The target was a transcription regulator AsnC/Lrp ligand binding domain-containing protein from unclassified Candidatus Bathyarchaeota, possibly a single domain of it.

Target sequence: MVSIAYILINMDIGKGSVLTEALKEIPEIKELYNVYGIYDYVVRVEAETIDQLKYIIAKKIRPLNHIKSTLTMIAIE

Starting nanobody, numbered sequentially along the chain: QVQLVESGGGLVQAGGSLRLSCAASGITSNLLLMGWYRQAPGKERELVAGILIKYGVTYYADSVKGRFTISRDNAKNTVYLQMNSLKPEDTAVYYCAAIFIGEGAYQYWGQGTQVTVSS

Co-folded model of the target and the binder:
């Protein structure tokens, strides 16, 4: 089983390339999409456990500069 | 071309219920997420509820938790929003939205359906 998070990300205006490059350096992010709409990005994060997922989100993603808000949805595949 | 068609809006008294439907057609890539946003006059559009289509995992805004339920019928590419215990503050245009994943990500909007809750 793999624990999966889909994270919808809003970012500060004009900072898309900086945030994109930072997100690409996180190996647990398996998919990254730029989205036109109320959110700017959708990322798929995979980890072996829900606790590992929560750690990655809290320590690697949420501290990134230029994130305005996030919405996280967690599932098991 | 992807199209989202909402139905089920209308006028209802406070405490009443409505059920919204959103059917997606013209699908040519993977449907990841469907949900509803709402926009009241003079306010920004806000996310109300969402569902990851493959996994059935749901999200609700705090203002609607316990009153609204989102569900899906994957055979019909349709999601439903059951709205119970409606309040005048729920009055808004409700928009269906969907995110599709292919070579990129694309978000589509429906035309909106009016929900009006009278006191």
């Amino acid at each position: 089983m793999v624990s999966i998070a889909y994270i919808l990300i809003n970012m500060d205006i004009g900072k898309g390339s900086v945030l994109t490059e930072a997100l690409k350096e996180i190996p647990e992010i398996k998919e990254l999409y730029n989205v036109y709409g109320i959110y700017d990005y959708v990322v798929r994060v995979e980890a072996e456990t829900i606790d590992q997922l929560k750690y990655i989100i809290a320590k690697k993603i949420r501290p990134l500069n230029h994130i305005k808000s996030t919405l996280t949805m967690i599932a098991i595949e | 071309q992807v199209q989202l068609v909402e139905s089920g809006g209308g006028l209802v008294q406070a405490g009443g219920s409505l059920r919204l439907s959103c059917a997606a057609s013209g699908i040519t890539s993977n449907l990841l997420l469907m949900g509803w946003y709402r926009q009241a006059p003079g306010k920004e559009r806000e996310l109300v509820a969402g569902i990851l289509i493959k996994y059935g995992v749901t999200y609700y805004a705090d203002s609607v938790k316990g009153r609204f339920t989102i569900s899906r019928d994957n055979a019909k590419n349709t999601v439903y929003l059951q709205m119970n215990s409606l309040k005048p503050e729920d009055t808004a245009v409700y928009y269906c939205a969907a995110i599709f994943i292919g070579e990129g990500a694309y978000q589509y909007w429906g035309q909106g359906t009016q929900v009006t809750v009278s006191s």

None of these binders was made or assayed, and every structure and effect on binding is a prediction.

The first candidate, L52P/G104L, scored far below the starting design, which stayed as the incumbent. Leu52 in the binder's CDR2 had rested against the target's Tyr6 and Met73, while Gly104 in CDR3 had only grazed the target's Tyr33. The variant could not be placed reliably on the target. Both introducing a proline and removing a glycine restrict the backbone, so either swap could have distorted its loop.

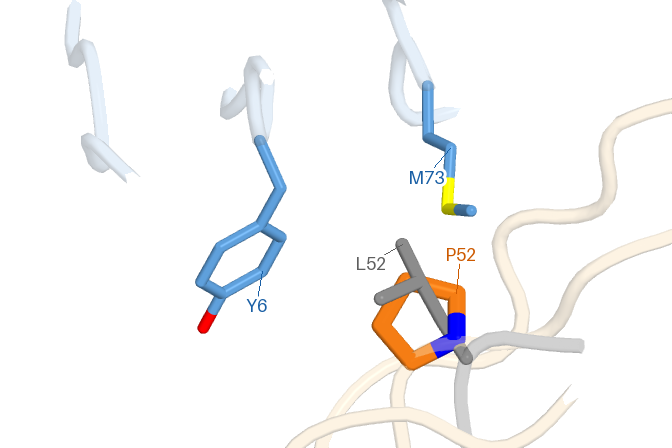
L52P beside the target's Tyr6 and Met73, with the old side chain in gray, the new one in orange and target residues in blue. Throughout, dashed lines are the polar contacts of just the one model drawn; the description keeps to bonds found in a majority of the models.

With Q107M in CDR3, the nanobody was expected to be a stronger binder, and this candidate became the incumbent. The glutamine had only skimmed the target from Val35 to Ile38. Methionine settled against the target's Gly37, Ile38 and Tyr39, and its backbone hydrogen-bonded to that of the target's Tyr36. The binder's Tyr37 gained a hydrogen bond to the same Tyr39 and its Ile99 came against that ring, although its Ala105 lost touch with the target's Tyr33. A flexible, nonpolar side chain probably suited this hydrophobic loop better than an amide.

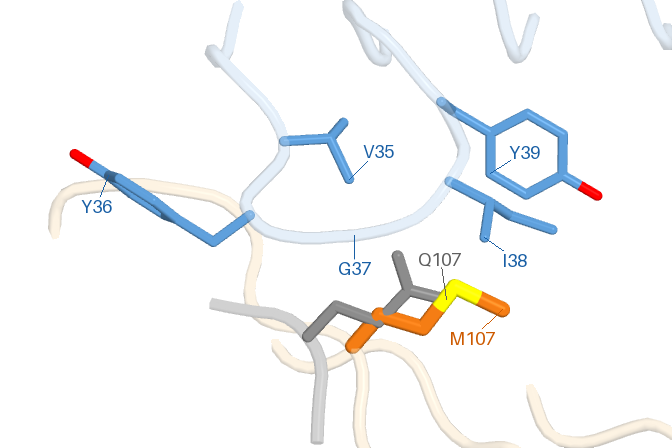
Q107M and the target's Val35, Tyr36, Gly37, Ile38 and Tyr39.

G102A/A105M, both in CDR3, scored far below the incumbent and gave no dependable model of the complex. The binder's Gly102 had been marginal to the interface, but Ala105 had lain against the target's Val35, with backbone hydrogen bonds to the target's Asn34 and Tyr36. Such close pairing of main chains may leave little room for methionine, though the two swaps were not separated.

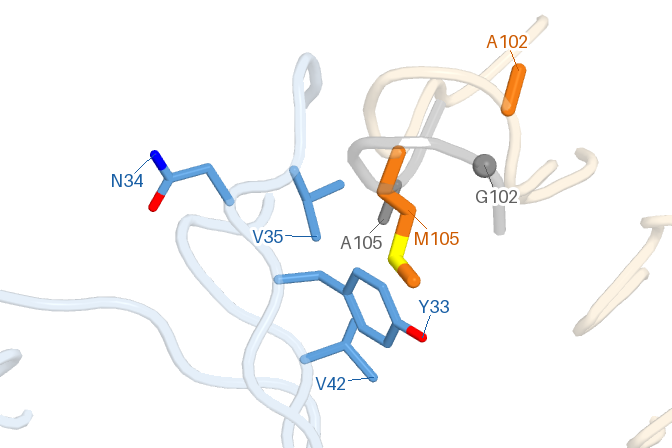
A105M and G102A near the target's Tyr33, Asn34, Val35 and Val42.

Y55I/G102A was expected to be a weaker binder than the incumbent. Tyr55 in CDR2 had covered the target's Ile4 and Ala75, whereas the shorter isoleucine only brushed Ala75. The binder's Ala102 stayed as peripheral to the target's Tyr33 as glycine had been. Lost ring contact was a plausible cause, but a backbone cost at position 102 could not be excluded.

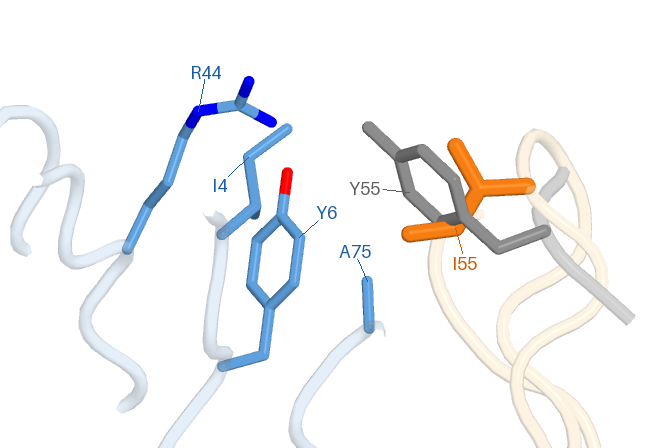
Y55I with the target's Ile4, Tyr6, Arg44 and Ala75.

The candidate L33N/Y55L also scored below the incumbent. Leu33 in CDR1 had leaned on the target's Met73, and the polar asparagine found no lasting partner. Leucine at binder position 55 made only glancing contact with the target's Ile4, Tyr6 and Ala75, and the binder's Ile99 slipped off the target's Tyr39. Both swaps thinned the hydrophobic contact, and either could have contributed.

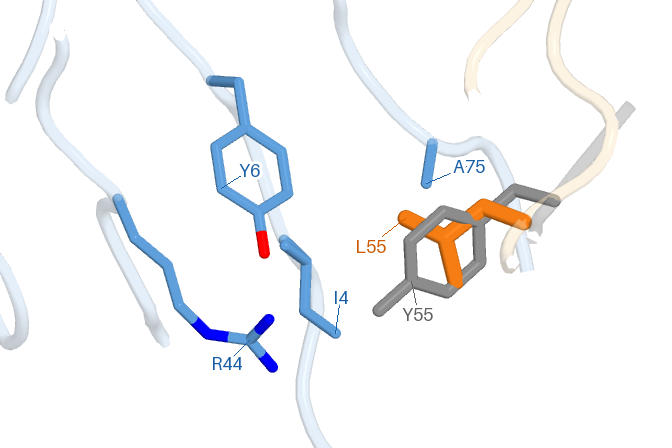
Y55L with the target's Ile4, Tyr6, Arg44 and Ala75.

L52I/Y106F was expected to be a much weaker binder. Isoleucine in CDR2 still met the target's Tyr6 and Met73, and phenylalanine in CDR3 still lay against the target's Tyr36, so the contacts did not explain the drop. Branching nearer the backbone at position 52, or the missing hydroxyl at 106, may have mattered.

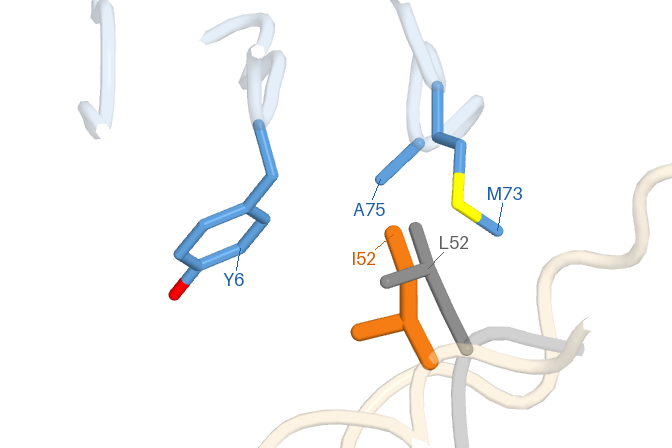
L52I alongside the target's Tyr6, Met73 and Ala75.

The CDR2 pair I53V/V57S scored above the incumbent and replaced it. Binder position 53 had no persistent contact with the target before or after. Val57 had sat against the target's Ile74 and Ala75; serine kept the Ala75 contact and hydrogen-bonded to the backbone of the target's Ile74 and Ile76. A small hydroxyl group can satisfy exposed backbone along a strand, making serine the likelier contributor, although it was not tried alone.

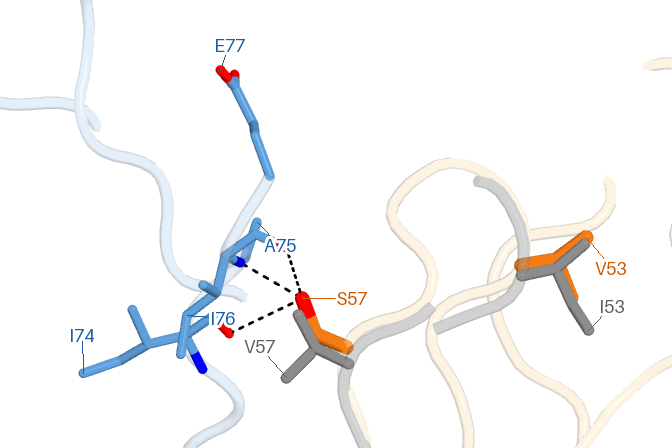
V57S and I53V, with the target's Ile74, Ala75, Ile76 and Glu77.

L32I in CDR1 scored below the new incumbent. Like leucine, isoleucine touched the target's Tyr6, but the binder's Tyr55 lost its contact with that ring, while the binder's Ile99 gained one with the target's Leu8. The change in branching may have disturbed how neighbouring side chains fitted around Tyr6.

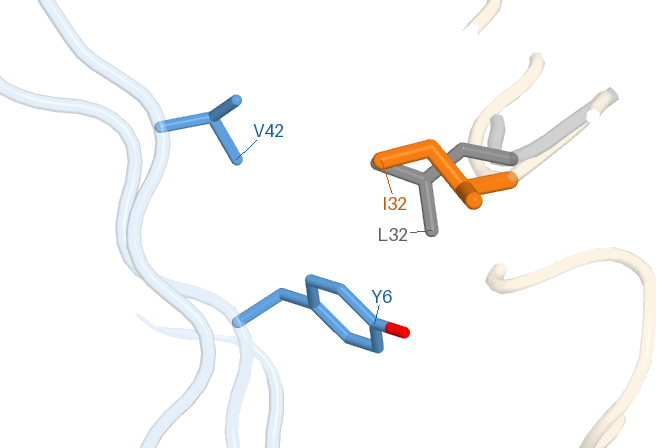
L32I next to the target's Tyr6 and Val42.

I99L in CDR3 scored about level with the incumbent and was not kept. Isoleucine had pressed on the target's Tyr39, whereas leucine lightly touched the target's Leu8 and Val35. Elsewhere, the binder's Ser57 gained a hydrogen bond to the backbone of the target's Ala75, and Met107 lost contact with the target's Ile38. The changes may have offset one another, leaving either aliphatic residue acceptable.

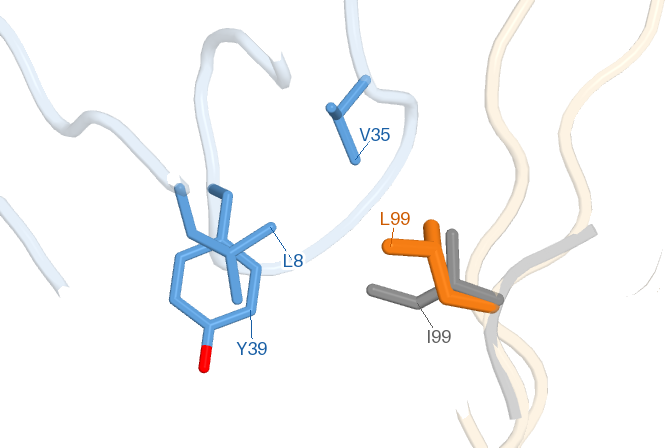
I99L among the target's Leu8, Val35 and Tyr39.

The single swap M107T was expected to make a much weaker binder. Threonine preserved the main-chain hydrogen bond with the target's Tyr36 and added another to that residue's backbone. However, it gave up methionine's contacts with the target's Gly37, Ile38 and Tyr39, and the binder's Ile99 also left Tyr39. Together with the glutamine result, this suggested that nonpolar reach mattered more here than added hydrogen bonding.

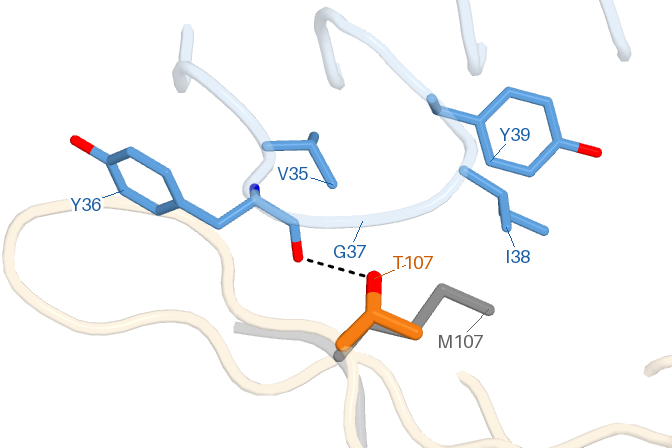
M107T and the target's stretch from Val35 to Tyr39.

I101L/E103P, both in CDR3, was expected to be a stronger binder and took over as the incumbent. Leucine lay against the target's Tyr33 as isoleucine had, and proline, like glutamate, hardly reached that ring. The binder's Ile99 lost its contact with the target's Tyr39, so the contacts offered no reason for the gain. Proline may have steadied the loop, or leucine may have fitted the ring better.

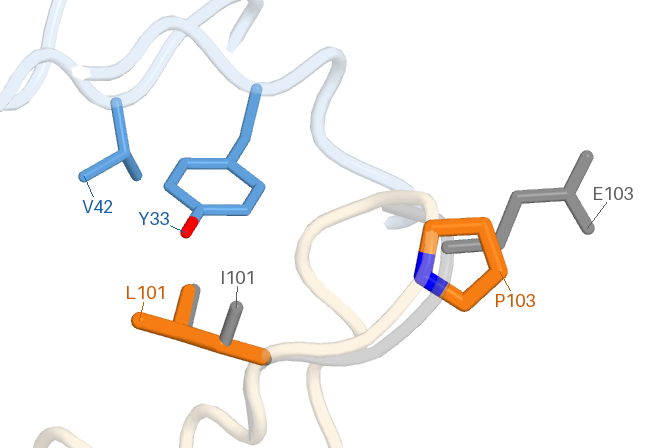
I101L and E103P near the target's Tyr33 and Val42.

Y59D in CDR2 scored far below that design. The tyrosine had spread over the target's Leu71 and Met73, while aspartate made only faint contact with these and Thr72. The binder's Tyr55 also lost its hydrogen bond to the target's Tyr6 and its close fit against Tyr6 and Ile76, although Ser57 gained a hydrogen bond to the backbone of Ile76. A short, charged side chain was probably a poor cover for this greasy patch.

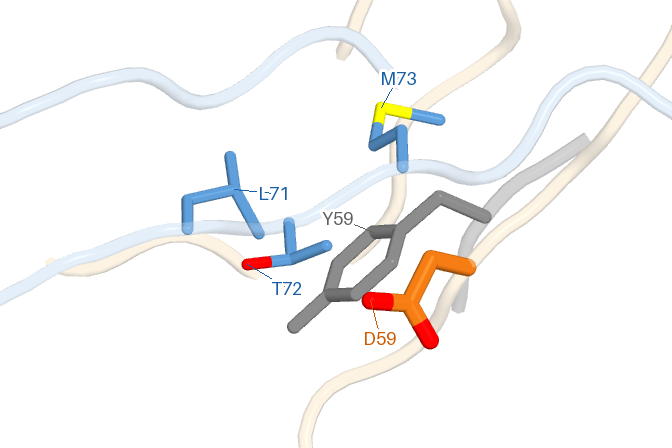
Y59D over the target's Leu71, Thr72 and Met73.

For S57F/L101W, the expectation was a much weaker binder, and no trustworthy binding arrangement emerged. Phenylalanine removed the hydroxyl with which the binder's Ser57 could bond to the backbone of the target's Ile74, and tryptophan added bulk where Leu101 had met the target's Tyr33. Either large ring could have crowded the interface.

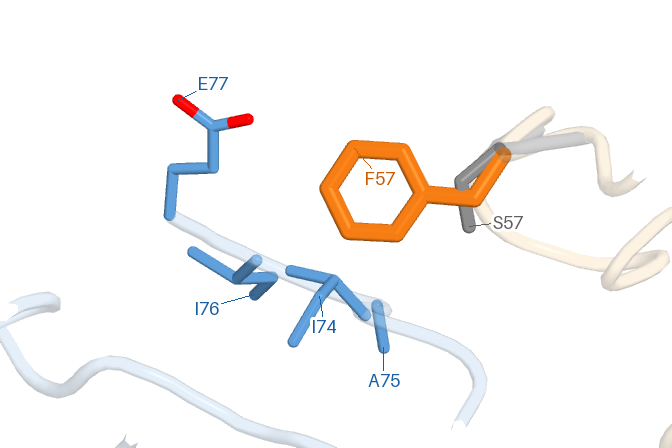
S57F laid onto the earlier design's pose, beside the target's Ile74, Ala75, Ile76 and Glu77.

L32N/Y55N scored far below the incumbent, again without a credible complex. In the incumbent, the binder's Leu32 touched the target's Tyr6, while Tyr55 hydrogen-bonded to the target's Tyr6 and Arg44 and nestled against Tyr6, Ala75 and Ile76. Small polar asparagines probably could not replace the nonpolar cover that these residues had given Tyr6.

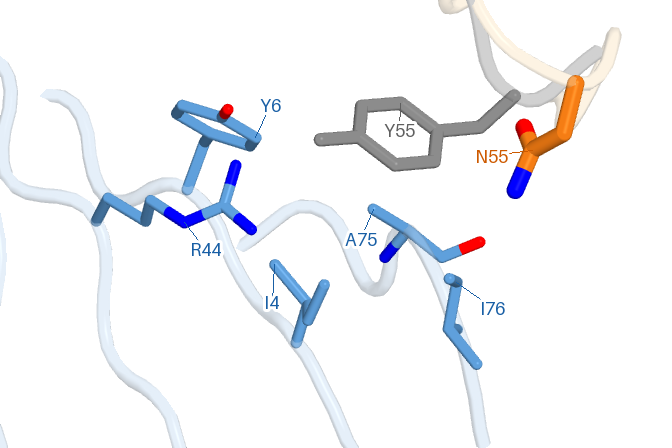
Y55N laid onto the earlier design's pose, among the target's Ile4, Tyr6, Arg44, Ala75 and Ile76.

Y55R/G102L was likewise expected to be a much weaker binder, and its position on the target was unresolved. Arginine at binder position 55 would have brought positive charge toward the target's Arg44 while removing the aromatic ring. Leucine replaced the flexible Gly102 near the target's Tyr33, so charge repulsion and loop strain were both possible causes.

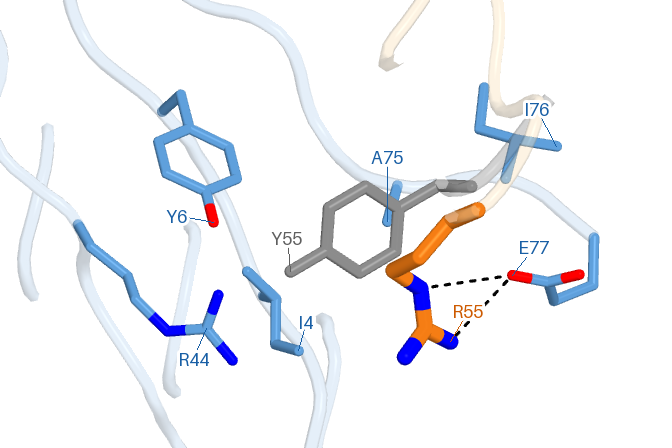
Y55R with the target's Ile4, Tyr6, Arg44, Ala75, Ile76 and Glu77.

The candidate L52I/L101F scored far below the incumbent and could not be docked with any certainty. The binder's Leu52 had fitted against the target's Tyr6, Met73 and Ala75, and Leu101 against the target's Tyr33. Isoleucine at 52 had now appeared in two large drops, which cast suspicion on it, but here the bulkier phenylalanine could equally have been responsible.

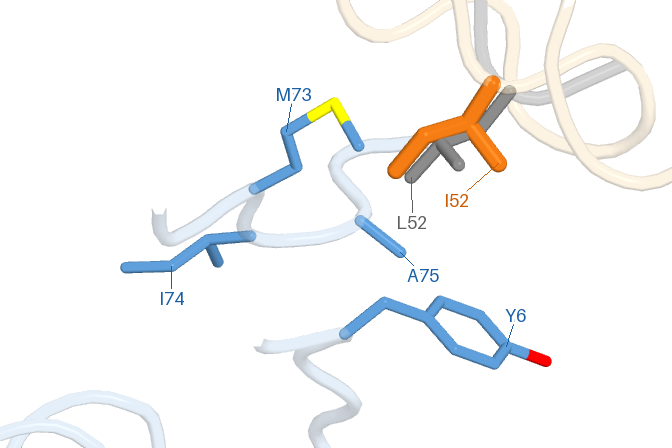
L52I beside the target's Tyr6, Met73, Ile74 and Ala75.

With L52V/S57M in CDR2, the nanobody was expected to be a far weaker binder. Valine kept contact with the target's Tyr6 and Met73 but fell short of Ala75. Methionine traded serine's hydrogen bond to the target's Ile74 for contact with its Ile4 and Tyr6, while still touching Ala75. The binder's Tyr55 came against the target's Arg44, losing its hydrogen bond to Tyr6 and its contacts with Ala75 and Ile76. Methionine may have intruded on the space that this tyrosine needed.

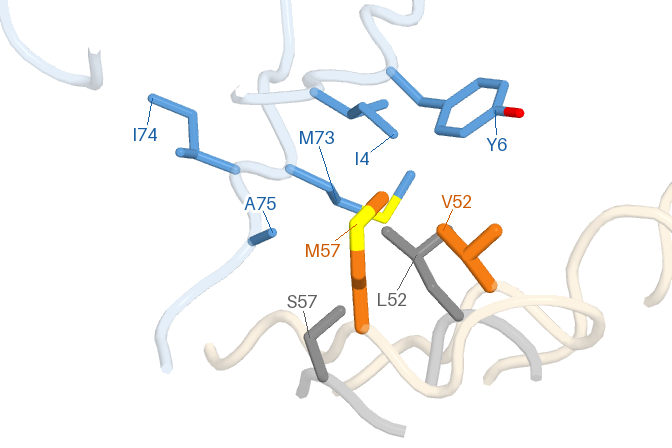
S57M and L52V with the target's Ile4, Tyr6, Met73, Ile74 and Ala75.

Y55M/L101V scored well below the incumbent, another large drop. Methionine reached the target's Ile4 and Ala75 but did not reproduce tyrosine's hydrogen bonds to the target's Tyr6 and Arg44. Valine still touched the target's Tyr33. The binder's Ser57 gained a hydrogen bond to the backbone of the target's Ile76, and Met107 drew away from the target's Gly37. Nonpolar contact alone seemed insufficient at position 55, though valine may have shared the cost.

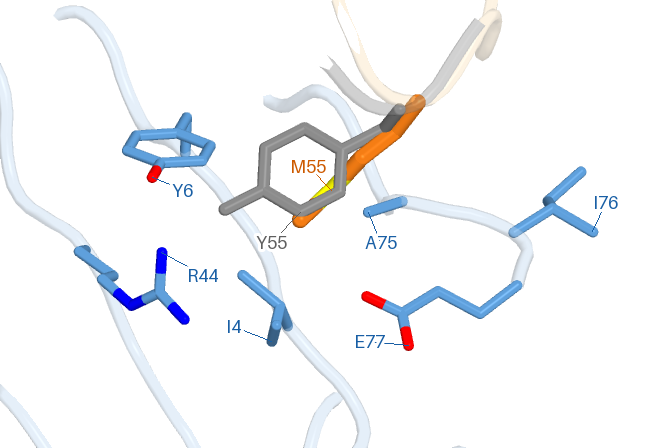
Y55M among the target's Ile4, Tyr6, Arg44, Ala75, Ile76 and Glu77.

G102R in CDR3 was expected to be a weaker binder than the incumbent. Glycine had just skirted the target's Tyr33, and arginine formed no stable contact at all. The binder's Ile99 regained the target's Tyr39, while Met107 lost the target's Gly37. Since alanine and leucine here had also accompanied declines, the loop may have depended on glycine's backbone freedom.

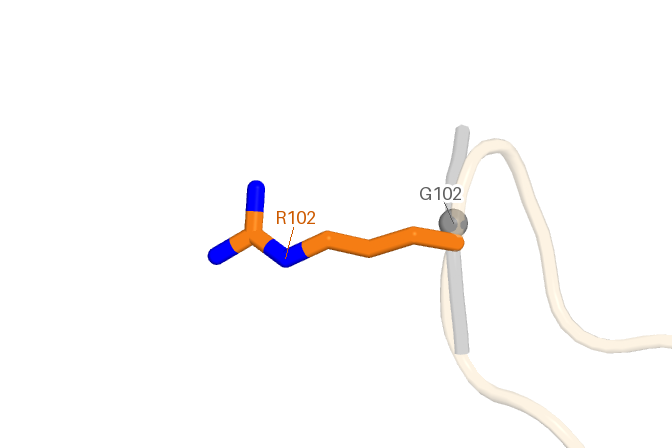
G102R, with no target residue close enough to be drawn.

The best design overall carried I53V/V57S/I101L/E103P/Q107M. It scored far above the starting nanobody, and its interface was modelled with confidence.

Final sequence: QVQLVESGGGLVQAGGSLRLSCAASGITSNLLLMGWYRQAPGKERELVAGILVKYGSTYYADSVKGRFTISRDNAKNTVYLQMNSLKPEDTAVYYCAAIFLGPGAYMYWGQGTQVTVSS

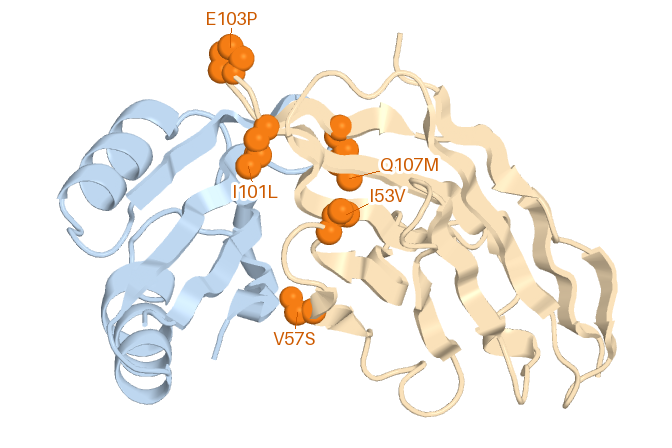
The whole final complex, with the target in pale blue, the binder in pale orange and the side chains that differ from the start as orange spheres.

The predictions favored a binder that covered the target's hydrophobic strands and made a few well-placed hydrogen bonds. Around the target's Tyr6, Met73 and Ala75, they favored leucines at binder positions 32, 33 and 52, with Tyr55 supplying both a ring and a hydroxyl within reach of the target's Tyr6 and Arg44. They also favored a small hydrogen-bonding Ser57 beside the backbone of the target's Ile74, and an aromatic Tyr59 over the target's Leu71 and Met73. The framework's Leu47 added contact with that same Leu71.

Along the target's Tyr33 to Tyr39, the preferred CDR3 had a medium aliphatic Leu101, a flexible Gly102, Pro103, a small Ala105, an aromatic Tyr106 and a long, nonpolar Met107. The backbones of Ala105 and Met107 paired with the target's strand, while the framework's Tyr37 and Trp109 lay against the target's Ile38.

The clearest things to avoid, each shown by a single swap, were a polar residue at binder position 107, aspartate at 59, isoleucine at 32 and arginine at 102. The predictions also disfavored replacing Leu33, Leu52 or Tyr55 and adding bulk at 57, 101 or 105, although that evidence came only from paired swaps.